The target is the YfcL protein from Marinomonas.

Target sequence: MTLNFSERADQLTDQLRIIEHESHDSDELFYCAYILGLLGLHSSVEGDGSLTFDQYFYNELQATISAENLTEEDRAAINTLWKKVTT

Starting nanobody, numbered sequentially along its chain: QVQLQESGGGLVQAGGSLRLSCTTSGFTSDIRVMSWFRQAPGEEREFVGAILWSRGRTYYADSVKGRFTISRDNAKNTFYLQMNSLKTEDTAVYYCAAGYYASKTASAYKYWGQGTQVTVSS

All structures and binding outcomes here are computed predictions rather than measurements.

## Trial 1: position 103

S103, in the binder's CDR3 loop, hydrogen-bonds to the target's E68. Imagine a binder that differs from the template, our best design so far, only by S to K at position 103. How would its affinity compare?

Prediction: Much lower affinity. The variant has no reliable placement on the target. Lysine might seem a natural partner for glutamate, but its long side chain probably cannot fit where serine sits. The starting design remains the template.

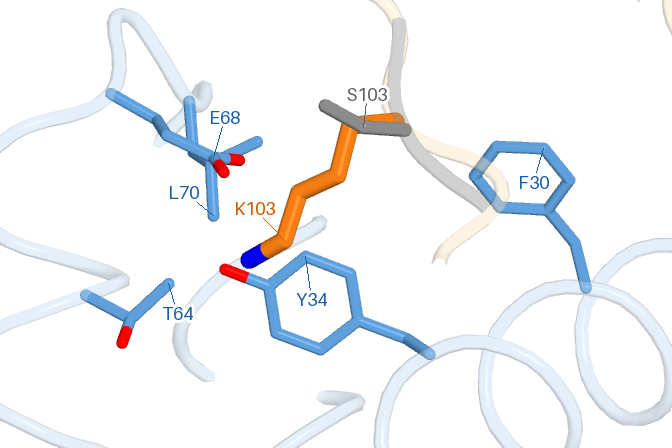
S (gray) to K (orange) at position 103, overlaid on the template's pose, with target residues F30, Y34, T64, E68 and L70 in blue. Each close-up shows one of several predicted models, with close polar atoms joined by dashes; the text counts only contacts that most of the models share.

## Trial 2: position 59

The binder's Y59, in CDR2, rests against target residues S26, D27 and F30 and hydrogen-bonds to D27. Does Y to Q at position 59 do anything to binding?

Prediction: Yes, it weakens it. Glutamine keeps the D27 hydrogen bond and the F30 contact but loses the packing against S26 and D27. New contacts elsewhere, including binder L52 with target L29, apparently cannot make up for the broad aromatic ring. Y59 stays.

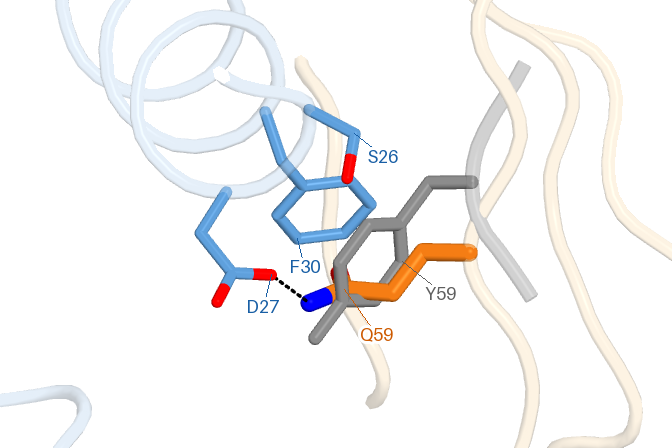
Y to Q at position 59, with target residues S26, D27 and F30.

## Trial 3: position 100

In the binder's CDR3, Y100 lies against the target's L41. Does Y to L at position 100 weaken the interaction?

Prediction: Yes, the interaction weakens, and no dependable bound arrangement emerges. Leucine is hydrophobic like its would-be partner, so the contact may depend on the reach or flat face of tyrosine. The template keeps Y100.

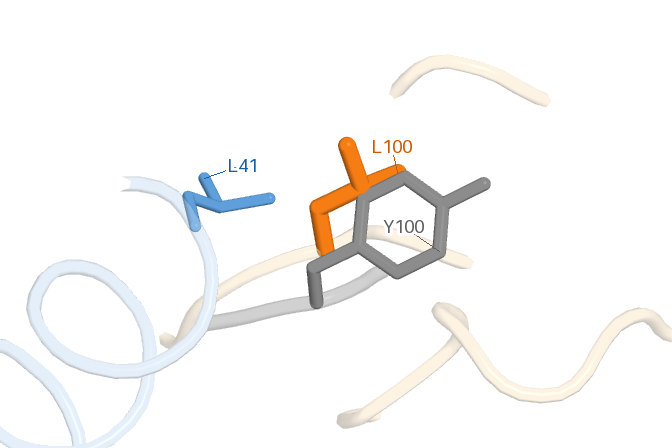
Y to L at position 100, with the target's L41.

## Trial 4: position 32

The binder's R32, in CDR1, sits near another positive charge, the target's R17. With R to S at position 32, does binding drop?

Prediction: No, it holds about steady. Serine makes no consistent contact with the target. Removing a possible charge repulsion seems insufficient by itself to help, and the substitution is not adopted.

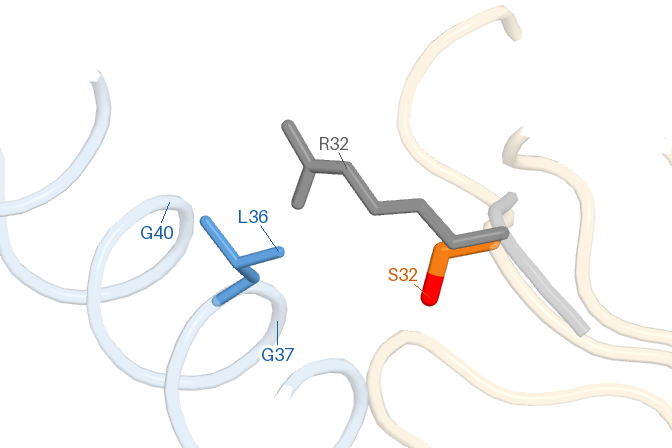
R to S at position 32, with target residues L36, G37 and G40.

## Trial 5: position 101

Y101 in the binder's CDR3 touches target residues Y34, G37, L38, T64 and E68, and hydrogen-bonds to E68. Does T in its place, Y to T at position 101, make a stronger binder or a weaker one?

Prediction: A much weaker one, with no settled position on the target. Threonine has a hydroxyl too, but is probably too short to cover this helical surface or reach E68. Y101 is retained.

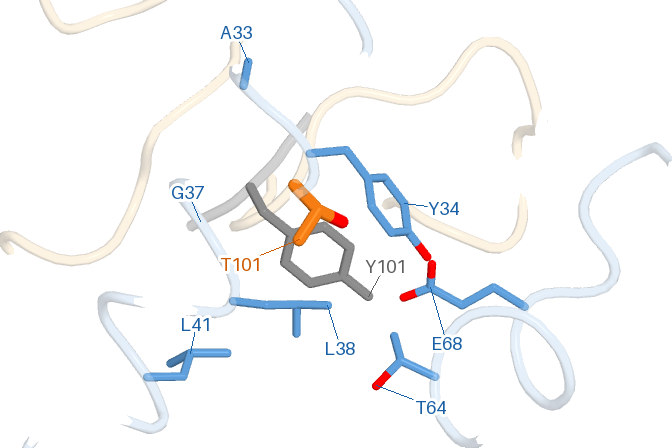
Y to T at position 101, with target residues including Y34, L38 and E68.

## Trial 6: position 104

The binder's K104, in CDR3, leans on the target's F30 and forms a salt bridge with its D74. How would you characterise binding after K to F at position 104?

Prediction: Severely impaired binding. The modelled complex is too uncertain to show new contacts. Phenylalanine could in principle stack with F30, but it cannot pair with D74, and that loss is a likely cause. The template is unchanged.

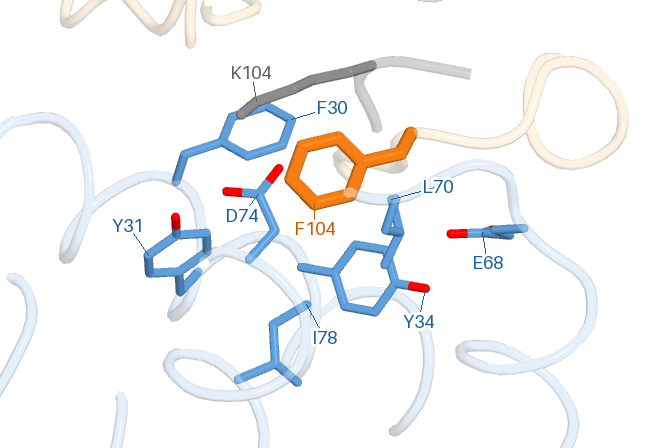
K to F at position 104, with target residues including F30, Y31 and D74.

## Trial 7: position 101

Return to the binder's Y101, with its ring against the target's Y34, G37 and L38 and its hydrogen bond to E68. Suppose the only substitution is Y to F at position 101. How would affinity compare?

Prediction: Far lower than the template's, with no trustworthy binding geometry. Phenylalanine lacks only the hydroxyl, which suggests that the hydrogen bond to E68 is central and that a ring alone is insufficient. Tyrosine stays.

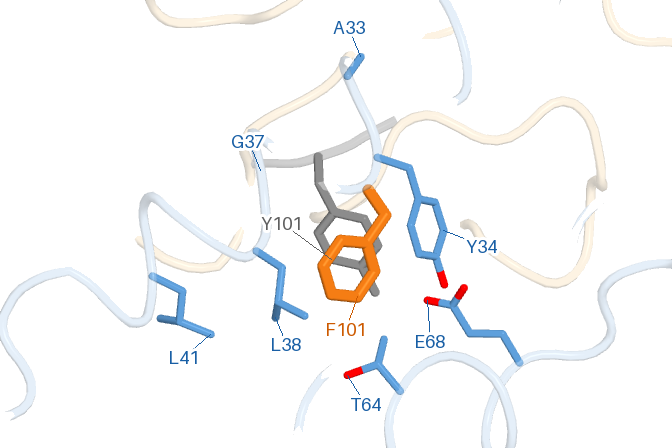
Y to F at position 101, with target residues including Y34, T64 and E68.

## Trial 8: position 103

The binder's S103 offers a small polar group for hydrogen bonding to the target's E68. Does S to N at position 103 affect binding at all?

Prediction: Yes, it weakens it greatly, and the variant cannot be placed with any certainty. Asparagine can also donate hydrogen bonds, so polarity seems not to be enough. Its larger amide may have the wrong geometry here. We keep S103.

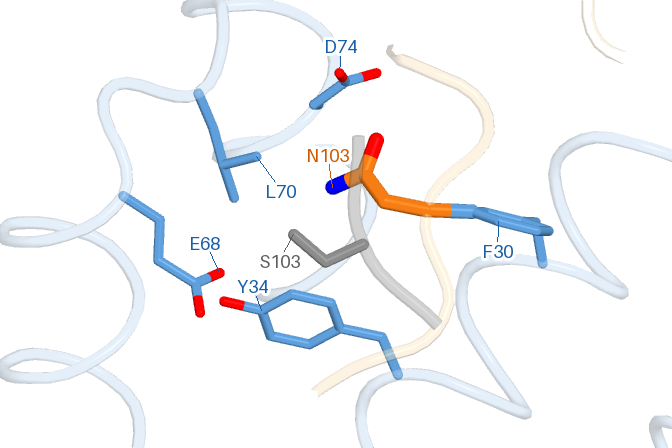
S to N at position 103, with target residues including Y34, E68 and L70.

## Trial 9: position 103

The same serine, bonded to the target's E68, lies between the binder's A102 and K104, which both touch target F30. Does S to M at position 103 loosen the interaction?

Prediction: Yes, by a wide margin. No clear bound structure results. Methionine is flexible, but it adds length and has no hydroxyl for E68, and either could account for the loss. The substitution is set aside.

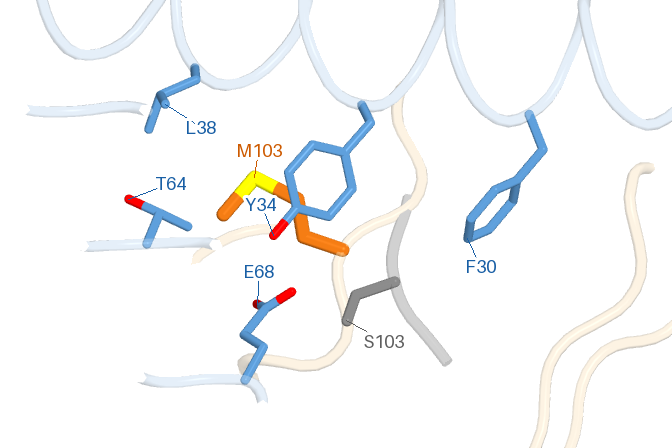
S to M at position 103, with target residues including F30, Y34 and E68.

## Trial 10: position 104

The binder's K104 meets both the aromatic F30 and the acidic D74 of the target. Judge K to L at position 104: does binding drop?

Prediction: Yes, it drops steeply, leaving the contacts unresolved. Aliphatic and aromatic replacements both fare badly, which supports the inference that the salt bridge matters and that hydrophobic surface cannot replace it. K104 remains.

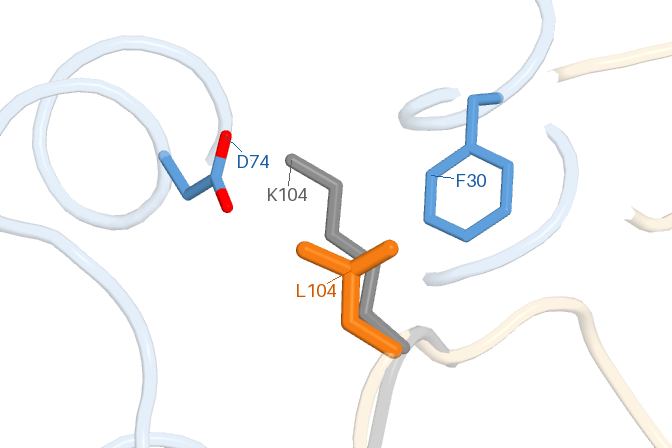
K to L at position 104, overlaid on the template's pose, with target residues F30 and D74.

## Trial 11: position 57

R57, in the binder's CDR2, rests on the target's L29. Which better describes the variant with R to K at position 57: a stronger binder than the template, or a weaker one?

Prediction: Neither; it binds about equally well. Lysine still touches L29, and the binder's T105 gains a hydrogen bond to the backbone of target E68. One long, positive side chain seems to serve as well as the other, so the template stands.

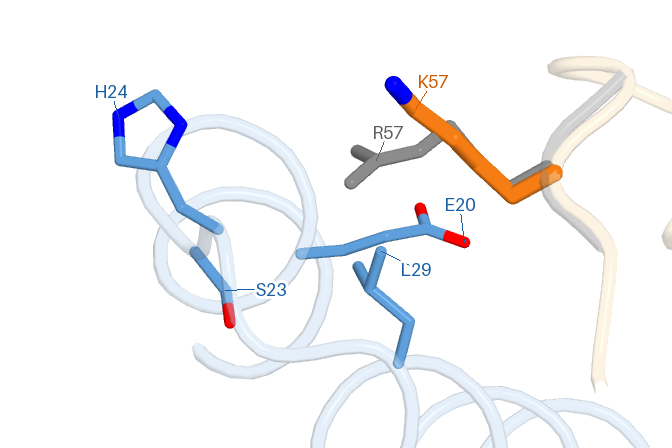
R to K at position 57, with target residues E20, S23, H24 and L29.

## Trial 12: position 103

Consider again the binder's S103 and its hydrogen bond to the target's E68. What is the binding outcome of S to L at position 103?

Prediction: Impaired binding, with no convincing fit to the target. Like the other replacements, leucine is larger than serine and probably disrupts the E68 bond. Its penalty is smaller than theirs, for reasons the contacts do not reveal. Serine is kept.

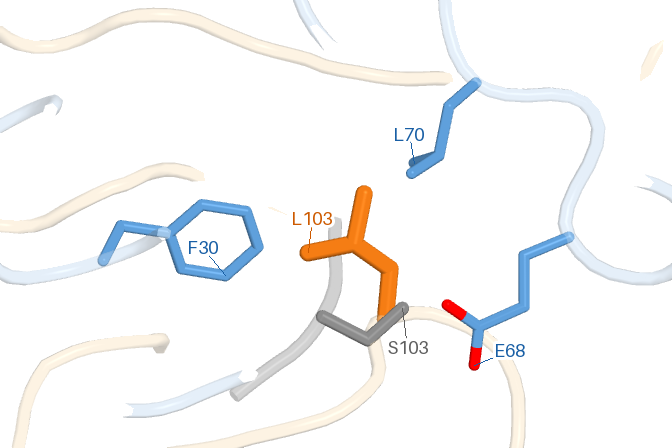
S to L at position 103, with target residues F30, E68 and L70.

## Trial 13: position 52

The binder's L52, in CDR2, makes a nonpolar contact with the target's A33. Picture the template with only Y in that spot, L to Y at position 52. How would the affinities compare?

Prediction: The variant's is lower, and where it sits on the target is uncertain. Tyrosine's longer, rigid ring and polar tip may be hard to accommodate against the helix at A33. L52 stays in place.

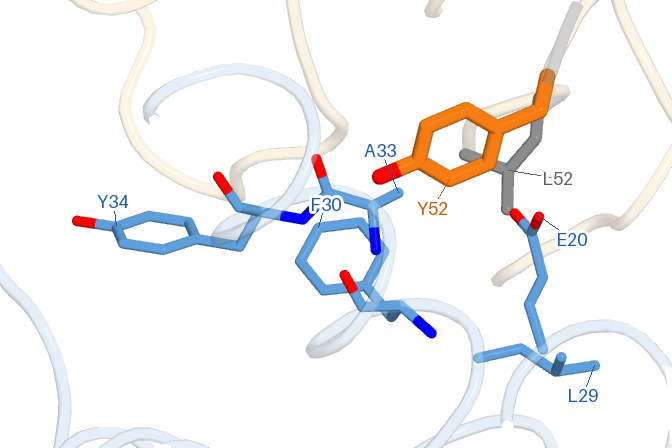
L to Y at position 52, overlaid on the template's pose, with target residues including L29, F30 and A33.

## Trial 14: position 32

The binder's R32 still lies close to the like-charged R17 of the target. Does R to I at position 32 make any difference to binding?

Prediction: Yes, it strengthens it greatly. I32 settles against the target's A33. Elsewhere, binder A50 meets target F30, binder S103 meets target Y34, and the backbones of binder A102 and target A33 form a hydrogen bond.

Serine also removes the charge, without benefit, so the gain probably comes from isoleucine's hydrophobic packing and a closer fit around it. This variant becomes the template.

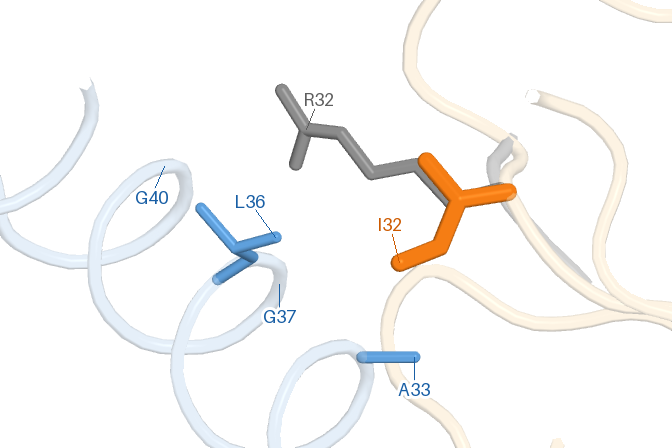
R to I at position 32, with target residues A33, L36, G37 and G40.

## Trial 15: position 57

In the template, which now carries I32, R57 lies against the target's L29. Does R to S at position 57 weaken the interaction?

Prediction: No, the interaction tightens. Serine preserves the L29 contact, while binder S54 reaches target E20 and binder R55 hydrogen-bonds to the backbone of target S23. In exchange, binder Y59 loses its contact with target S26 and its hydrogen bond to D27.

Since lysine is neutral on the earlier template, shedding length or charge may be what lets CDR2 settle differently. S57 joins I32 in the template.

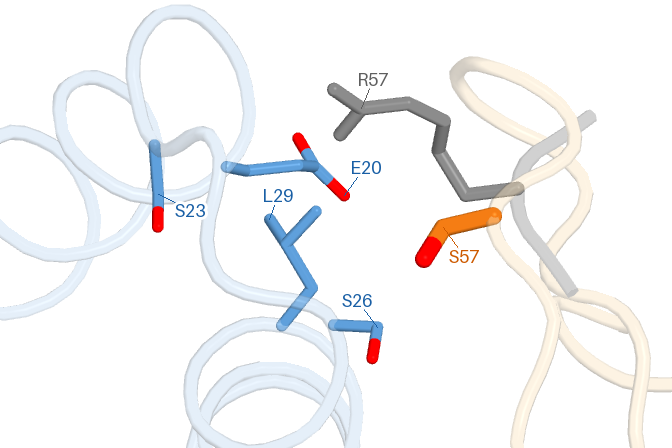
R to S at position 57, with target residues E20, S23, S26 and L29.

## Trial 16: position 102

A102, in the binder's CDR3, sits against the target's F30 and A33. Weigh up A to W at position 102: does binding fall?

Prediction: Yes, it falls sharply. Tryptophan touches target residues F30, Y31 and Y34 but leaves A33. The binder's L52 and R55 pick up contacts with target F30 and L29, while its F47, S54 and S57 lose theirs with F30, E20 and L29, respectively. The bulky ring probably pushes the interface out of alignment. A102 is retained.

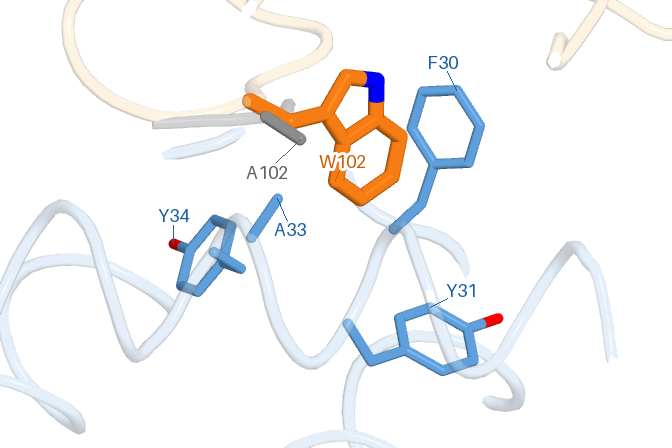
A to W at position 102, with target residues F30, Y31, A33 and Y34.

## Trial 17: position 52

In the current template, L52 touches both L29 and A33 of the target. Does L to H at position 52 give a stronger binder or a weaker one?

Prediction: A far weaker one. Histidine keeps A33 but trades L29 for F30, and the binder's S54 and S103 lose their packing against target E20 and Y34. As with tyrosine, a ring bearing polar atoms seems a poor match for this nonpolar patch. Leucine stays.

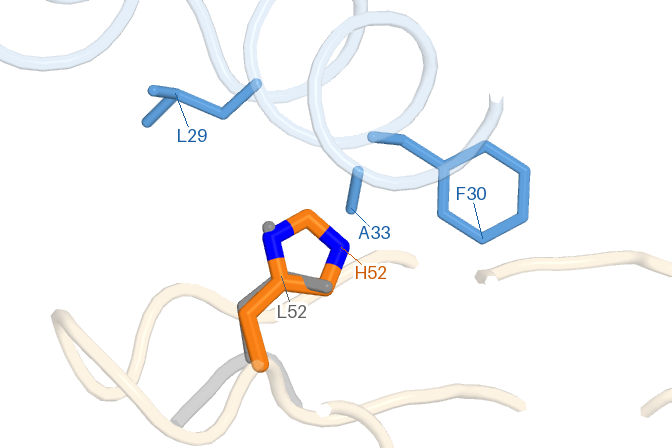
L to H at position 52, with target residues L29, F30 and A33.

## Trial 18: position 102

The binder's A102 contacts F30 and A33, about one turn apart on a target helix. How would you describe binding after A to L at position 102?

Prediction: Greatly impaired binding. Leucine touches the same residues, yet the binder's I32, A50 and L52 lose contact with target A33, F30 and L29, respectively. As with tryptophan, extra bulk probably holds neighbouring residues away from the helix. The template keeps alanine.

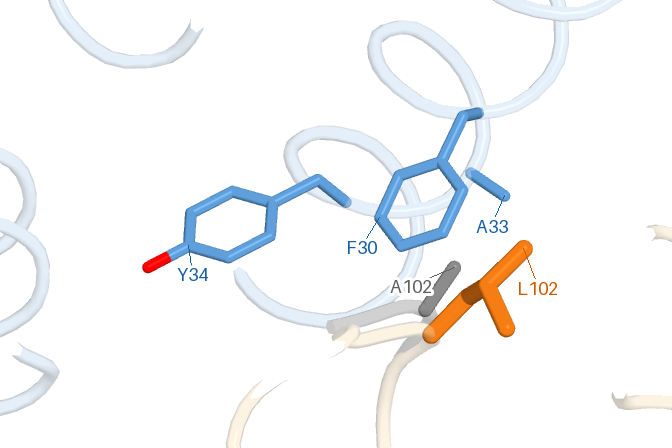
A to L at position 102, with target residues F30, A33 and Y34.

## What the predictions favor

The best design carries R to I at position 32 and R to S at position 57, and is predicted to bind far better than the starting nanobody.

Final sequence: QVQLQESGGGLVQAGGSLRLSCTTSGFTSDIIVMSWFRQAPGEEREFVGAILWSRGSTYYADSVKGRFTISRDNAKNTFYLQMNSLKTEDTAVYYCAAGYYASKTASAYKYWGQGTQVTVSS

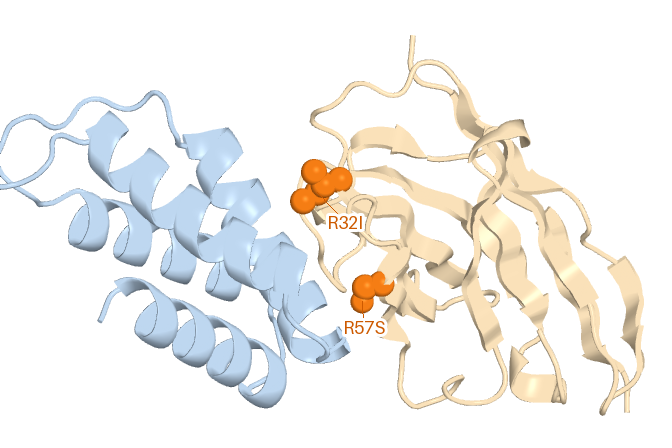
The whole final complex, with the target in pale blue, the binder in pale orange and the substituted side chains, I32 and S57, as orange spheres.

The predictions favor a binder that fits closely against the target's helical surface from L29 to L41, with CDR3 supplying polar partners for target E68 and D74. In that loop, they favor tyrosine at 101, hydroxyl included, and a small serine at 103, both bonded to E68. Lysine at 104 pairs with D74, tyrosine at 100 covers L41, and alanine at 102 appears to allow a close approach.

Outside CDR3, they favor hydrophobic isoleucine at binder position 32 and leucine at 52, both against target A33. Short, uncharged serine suits position 57, beside target L29, and tyrosine suits 59, over target D27 and F30.

The substitutions to avoid, by these predictions, add bulk at binder positions 102 or 103, put polar rings at 52, remove the hydroxyl at 101 or the charge at 104, or give up the rings at 59 or 100.